Designing an antibody Fv against an AlpA family regulator

A helical tryptophan, its broad ring available for packing, was the most distinctive residue of the binding site on this target, an AlpA family phage regulatory protein from Xanthomonadaceae. Every structure and binding effect described here was predicted by computation, not measured.

Target sequence: MASEKIDLILKMPAVVTITSLSESSIRRGMRNGIFPACKKLGPRAIGWPESAIRAWVAGTAALSAPQGGPPSGSSS

Starting Fv: VH: EVKLEESGGGLVQPGGSMKLSCVASRFDIEYFSMNWVRQSPEKGLEWVAQIRTEYNDYATHYAESVKGRFTISRDDSKSSVYLQMNNLRAEDTGIYYCTGGAFRNWGQGTLVTVSA VL: DIVMTQAAPSVPVTPGESVSISCRSSKSLVNPDFGSLLYWFLQRPGQSPQLLIYRAVFRASGVPDRFSGSGSGTAFTLRISRVEAEDVGVYYCMQSIETPFTFGAGTKLELK

Numbering runs sequentially along each chain, with no antibody scheme, and residues without a heavy-chain or light-chain label belong to the target. At the start, light-chain Phe34 lay against Trp56 in a nonpolar patch completed by Leu21, Gly29, Ile34 and Phe35. Heavy-chain loops covered much of the stretch from Met30 to Lys39.

Variant 1. Engineered into the starting design, heavy-chain Arg104 to Tyr and light-chain Val57 to Thr tightened predicted binding. The arginine had hydrogen-bonded to the backbone of Ala55. In a shifted pose, the tyrosine rested on Gly59 and Thr60, where glycine's lack of a side chain may have let a flat ring come close. Light-chain position 57 had no stable contact before or after, although its contribution could not be separated. Both substitutions were carried forward.

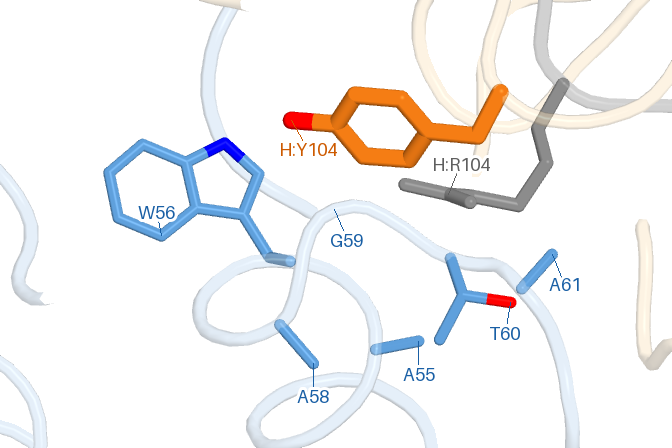
Heavy-chain Arg104 to Tyr near Ala55, Gly59 and Thr60, with the old side chain gray, the new one orange and target residues blue. Each close-up shows one of several predicted models, with close polar atoms joined by dashes; the text goes by what most predictions agree on, which may be fewer bonds.

Variant 2. Heavy-chain Tyr31 to Gln, with light-chain Pro32 to Ala, Phe34 to Trp and Ala60 to Gly, gave far looser predicted binding than the best design so far. The glutamine kept a backbone hydrogen bond to Ala37 and reached Pro36 and Ala52, but left Lys39. The tryptophan found no new partners for its extra bulk, and the other two positions made little or no contact. Packing on Gly33 and Ala58 was lost elsewhere. No single substitution could be blamed.

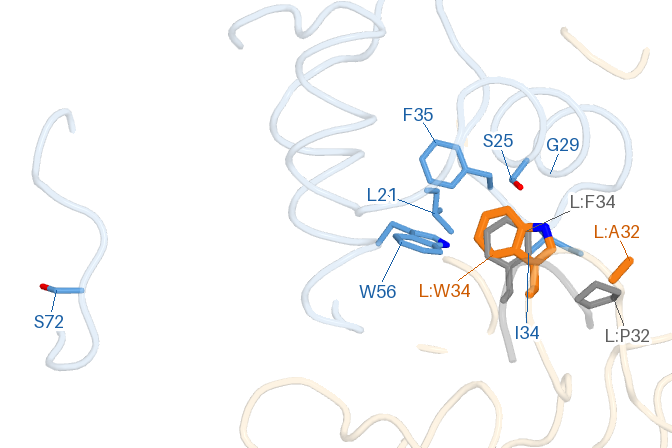
Light-chain Phe34 to Trp and Pro32 to Ala, with Leu21, Ile34, Phe35 and Trp56.

Variant 3. Here, heavy-chain Phe27 to His and Phe32 to Tyr rendered the modelled binder less sticky toward the target. Heavy-chain position 27 stayed out of regular contact, while the new tyrosine kept Pro36 but lost Ala52. The pose moved, giving up contacts with Gly33, Gly59 and the Val57 backbone, which perhaps outweighed new packing between heavy-chain Glu30 and Lys39.

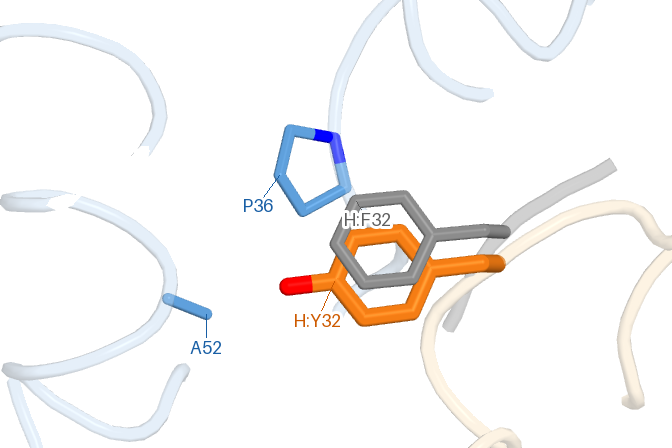
Heavy-chain Phe32 to Tyr beside Pro36 and Ala52.

Variant 4. For heavy-chain Arg52 to Thr and Thr53 to Ser, the computed binding verdict was unfavorable. The arginine had hydrogen-bonded to the backbone of Arg31 and Asn32 and leaned on Asn32 and Gly33, whereas its replacement made no lasting contact. The serine, a methyl group smaller than threonine, only grazed Ala37. The pose shifted, and the likely cost was shortening both side chains with nothing to compensate.

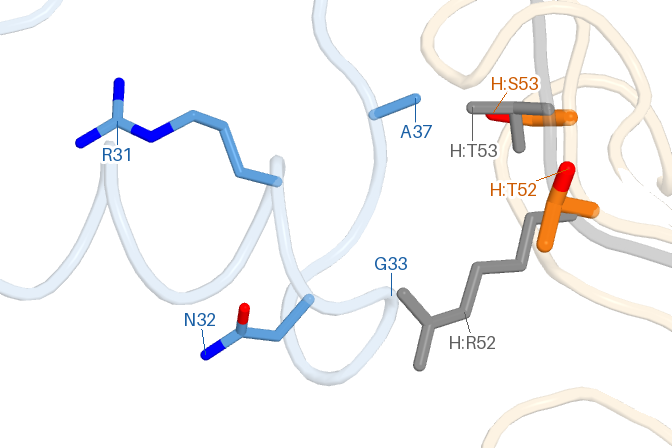
Heavy-chain Arg52 to Thr and Thr53 to Ser, with Arg31, Asn32, Gly33 and Ala37.

Variant 5. With heavy-chain Tyr31 to Phe, Tyr55 to Phe and Tyr104 to Asn, plus light-chain Asn31 to Asp, the modelled complex seemed more loosely bound. Both phenylalanines retained most of the tyrosines' contacts, and the aspartate brushed Ile34 as its predecessor had. In the altered pose, heavy-chain Asn104 no longer covered Gly59 and Thr60, and contacts with Val57, Ala58 and Ala61 also disappeared. Losing that ring was a plausible cause, though not an isolated one.

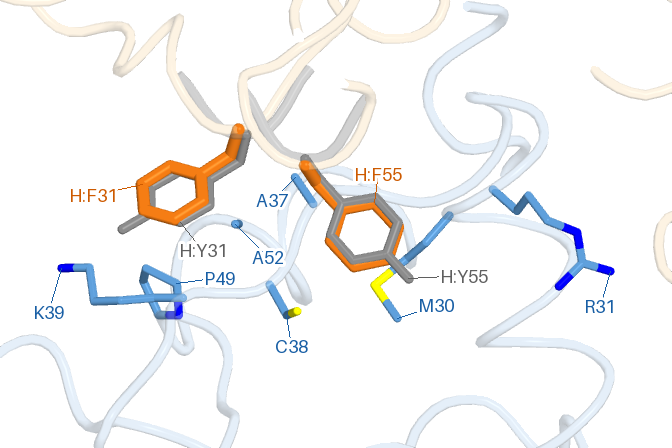
Heavy-chain Tyr31 to Phe and Tyr55 to Phe, with Met30, Ala37, Lys39 and Pro49.

Variant 6. Built into the best design so far, heavy-chain Tyr104 to Trp and light-chain Arg59 to Tyr roughly preserved predicted binding. The tryptophan still covered Gly59 and Thr60 and extended to Ala55 and Trp56, but heavy-chain Asn105 lost Ala61. Light-chain position 59 skimmed Ala58 either way. This surface apparently accepted either aromatic ring, and with no clear gain the variant was not kept.

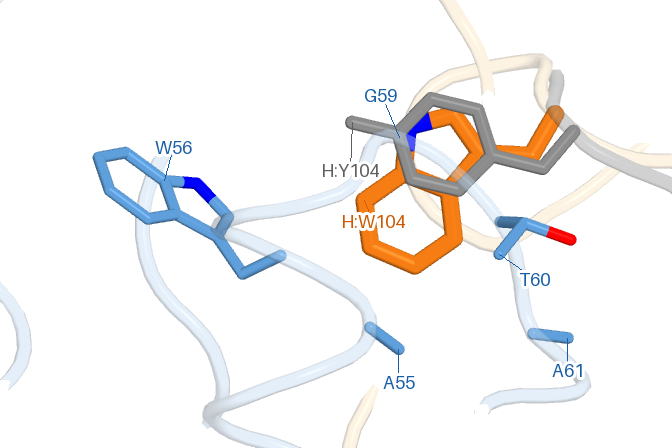
Heavy-chain Tyr104 to Trp beside Ala55, Trp56, Gly59 and Thr60.

Variant 7. Heavy-chain Arg26 to Ser, Phe32 to Thr and Arg52 to Trp, with light-chain Asp33 to Tyr, were predicted to make binding far looser. No reliable pose emerged, so the new contacts were unknown. The old residues had engaged Pro36 and the Arg31 to Gly33 stretch, and the aspartate had formed a salt bridge with Arg28 that neutral tyrosine could not reproduce. Disturbing any of these might have contributed.

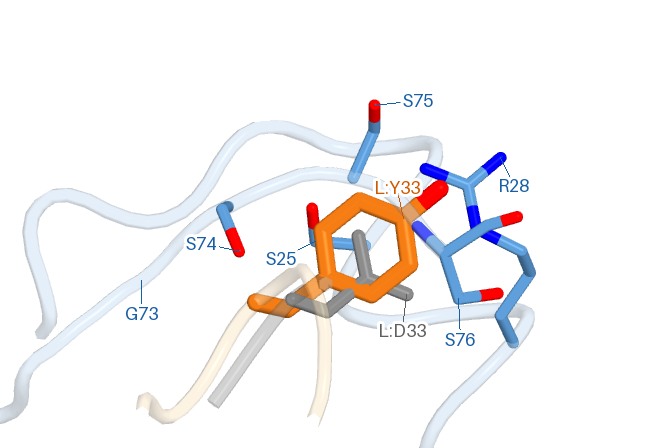
Light-chain Asp33 to Tyr, laid onto the earlier design's pose, near Ser25 and Arg28.

Variant 8. Heavy-chain Tyr31 to Trp and light-chain Pro32 to Leu left the binder less sticky in the prediction. The tryptophan kept the backbone bond to Ala37 and the packing on Lys39 and Pro49, and spread onto Cys38, Trp48 and Ala52. Light-chain position 32 had no persistent contact in either form. The contacts did not explain the decline: touching more of the target was no guarantee of improvement.

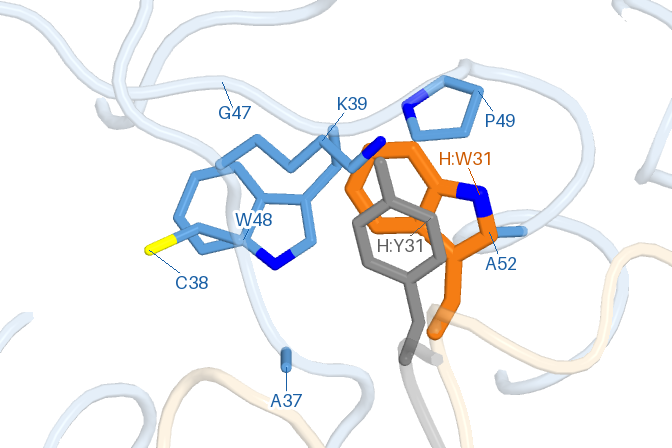
Heavy-chain Tyr31 to Trp among Ala37, Cys38, Lys39, Trp48 and Pro49.

Variant 9. For light-chain Asp33 to Glu and Ala60 to Ser, the predicted effect on binding was strongly unfavorable. Glutamate preserved the salt bridge with Arg28 but lost the hydrogen bond to Ser25, while the serine gained one to the Gly59 backbone. Glutamate is one methylene longer than aspartate, so the placement of the charge may have mattered, although a penalty from the serine could not be excluded.

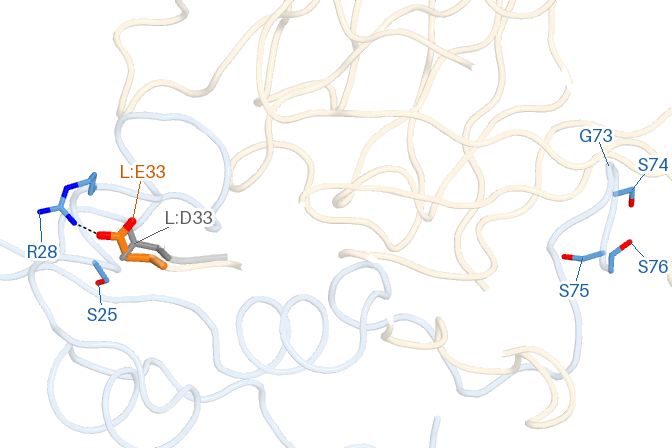
Light-chain Asp33 to Glu beside Ser25 and Arg28.

Variant 10. With heavy-chain Asn56 to Tyr and Tyr104 to Ile, plus light-chain Pro32 to Tyr and Phe34 to Met, the complex was computed to be far more loosely bound. Its pose was too uncertain to interpret. The substitutions had put several anchors at risk together: the asparagine's hydrogen bonds to the Met30 and Arg31 backbone, the ring over Gly59 and Thr60, and the ring against Trp56.

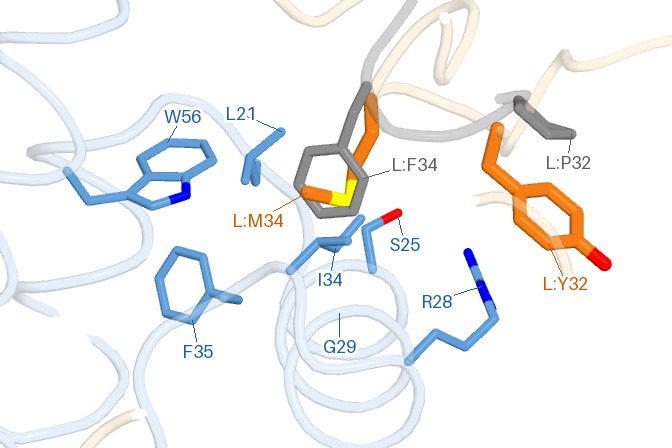
Light-chain Phe34 to Met and Pro32 to Tyr, with Leu21, Arg28, Ile34 and Trp56.

Variant 11. Introduced into the best design so far, heavy-chain Phe27 to Arg and Tyr31 to Ile loosened predicted binding. The arginine found no regular partner. The isoleucine still met Lys39 and Pro49 and kept the Ala37 hydrogen bond, which used only backbone atoms. The pose shifted and heavy-chain Arg52 slipped off Gly33, but the contacts offered no clear explanation.

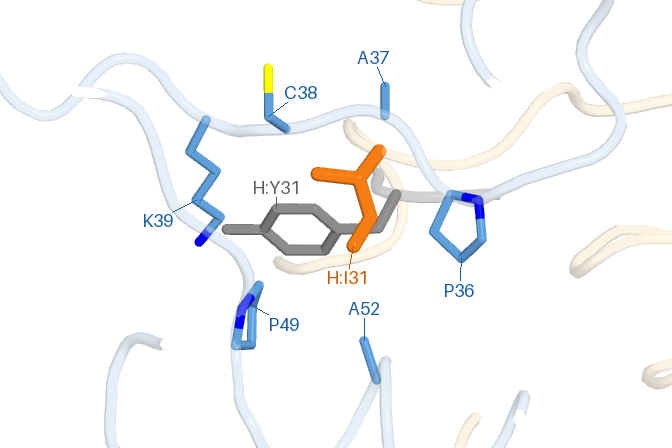
Heavy-chain Tyr31 to Ile near Ala37, Lys39 and Pro49.

Variant 12. Heavy-chain Phe27 to His, Phe32 to Tyr, Ser33 to Phe and Ala102 to Glu gave tighter predicted binding than the best design so far. In a new pose, the histidine reached Ala65, and the tyrosine lay against Pro36, Ala62 and Leu63 with a hydrogen bond to the Ala62 backbone. Where serine had only grazed Gly33, phenylalanine covered Asn32 and Gly33, which heavy-chain Arg52 released. The glutamate and light-chain Arg55 both gained contact with Ile34. The first two substitutions had been unfavorable in variant 3, so the difference came from adding one or both of the others, perhaps by filling space that small residues had left empty. All four were carried forward.

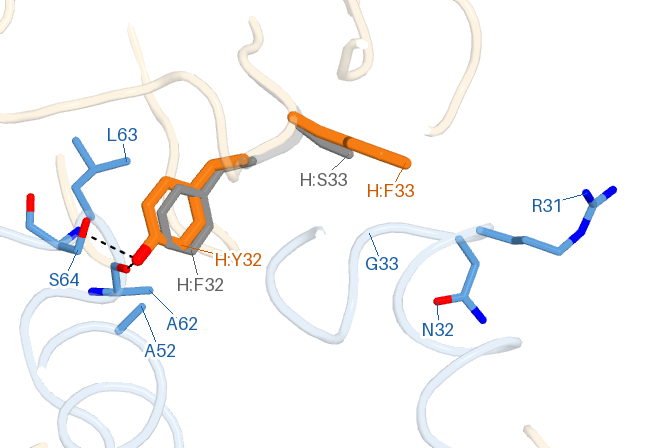
Heavy-chain Phe32 to Tyr and Ser33 to Phe, with Asn32, Gly33, Ala62 and Leu63.

Variant 13. Heavy-chain Tyr32 to Lys and Glu102 to His rendered the modelled binder far less sticky. No trustworthy pose was obtained. A flexible, charged lysine was plausibly a poor substitute for a ring against nonpolar Pro36, Ala62 and Leu63, but replacing the glutamate beside Ile34 could also have mattered.

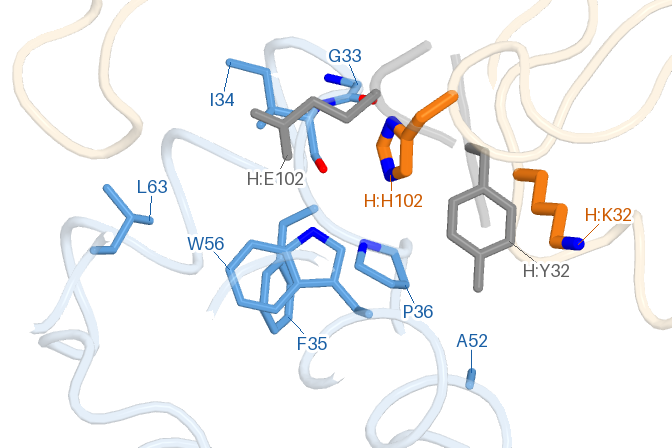
Heavy-chain Glu102 to His and Tyr32 to Lys, with Ile34, Pro36 and Leu63.

Variant 14. For heavy-chain Tyr32 to Phe and light-chain Phe34 to Met, the computed binding verdict was sharply unfavorable. The new phenylalanine kept the tyrosine's packing but lost its hydrogen bond to Ala62. The methionine held Leu21, Ile34 and Trp56 but not Gly29. Elsewhere, heavy-chain Asn56 lost its bond to Arg31, and light-chain Arg55 left Ile34. A flexible chain may have filled the Trp56 patch less well than a rigid ring, though the missing hydroxyl was another candidate.

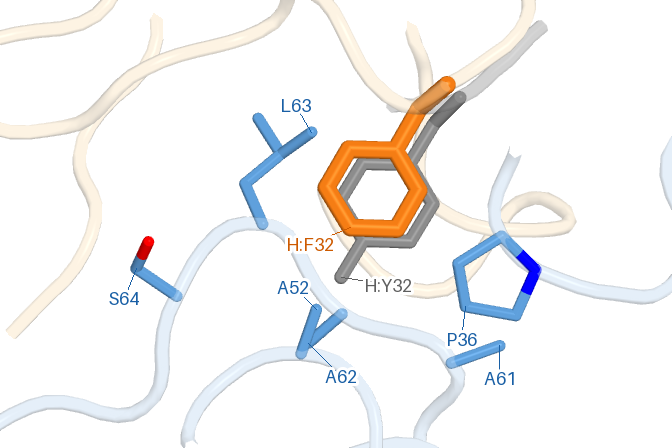
Heavy-chain Tyr32 to Phe beside Pro36, Ala62 and Leu63.

Variant 15. With heavy-chain Arg52 to Gln and Gly101 to Arg, the modelled complex seemed more tightly bound. Heavy-chain position 52 by then only brushed Arg31, and glutamine did the same. The glycine had scarcely reached the target, whereas the long arginine hydrogen-bonded to the Thr60 backbone and lay against Ala61. That gain may have outweighed the packing on Leu63 and the hydrogen bond to Ala62, both lost as the pose shifted. Both substitutions were carried forward.

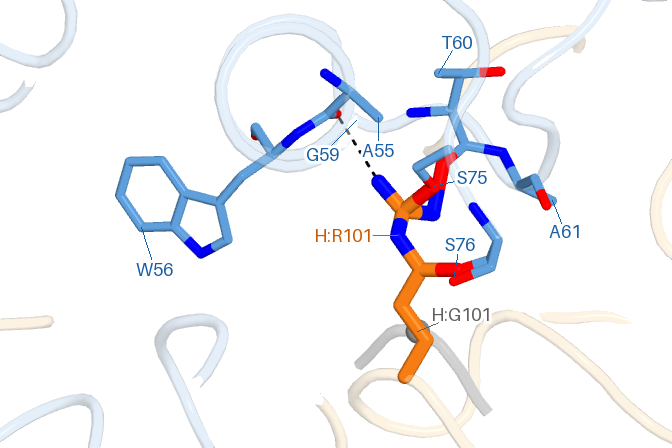
Heavy-chain Gly101 to Arg near Trp56, Thr60 and Ala61.

Variant 16. Made in the best design so far, heavy-chain Phe33 to Ser and Arg101 to Gly loosened predicted binding. Restoring these small starting residues removed the packing on Asn32 and Gly33 and the arginine's hold on Thr60 and Ala61. The pose moved, and heavy-chain Asn105 lost its hydrogen bond to the Ala61 backbone. This supported the two larger side chains as a pair, without dividing the credit.

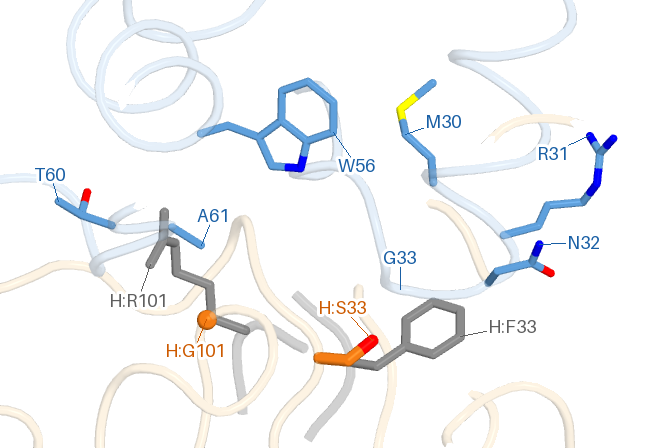
Heavy-chain Arg101 to Gly and Phe33 to Ser, with Asn32, Gly33, Thr60 and Ala61.

The best design overall was variant 15, predicted to bind far better than the start. It carried heavy-chain His27, Tyr32, Phe33, Gln52, Arg101, Glu102 and Tyr104, with light-chain Thr57.

Final Fv: VH: EVKLEESGGGLVQPGGSMKLSCVASRHDIEYYFMNWVRQSPEKGLEWVAQIQTEYNDYATHYAESVKGRFTISRDDSKSSVYLQMNNLRAEDTGIYYCTGREFYNWGQGTLVTVSA VL: DIVMTQAAPSVPVTPGESVSISCRSSKSLVNPDFGSLLYWFLQRPGQSPQLLIYRATFRASGVPDRFSGSGSGTAFTLRISRVEAEDVGVYYCMQSIETPFTFGAGTKLELK

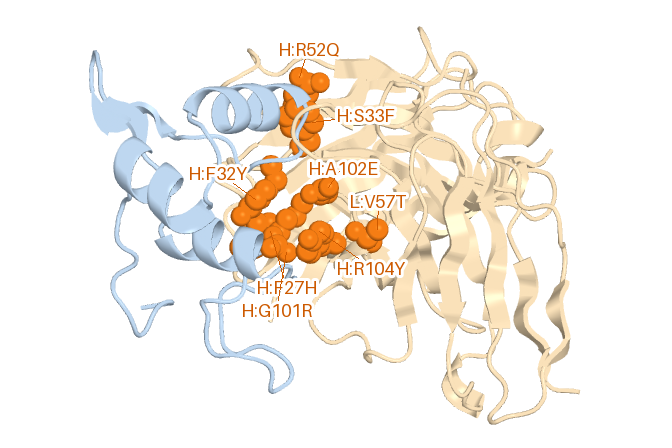
The whole final complex, with the target pale blue, the binder pale orange and side chains that differ from the start as orange spheres.

Because substitutions always came in groups, the preferences of individual positions remained inferences. On the light chain, the predictions favored phenylalanine at 34 against the Trp56 patch, and a short acid at 33 that reached both Ser25 and Arg28. Every variant that altered either fared far worse.

On the heavy chain, they favored aromatic rings: tyrosine at 31 on Lys39 and Pro49, phenylalanine at 33 over Asn32 and Gly33, and tyrosine or tryptophan at 104 over Gly59 and Thr60. Heavy-chain Tyr32, on Pro36, was favored only in the company of heavy-chain Phe33 and Glu102. Exposed target backbone was met by hydrogen-bonding side chains, heavy-chain Asn56 at Met30 and Arg31 and heavy-chain Arg101 at Thr60. The predictions argued against trading interface rings for small or flexible residues, shortening a side chain without replacing its contacts, and assuming that a larger ring would improve an existing fit.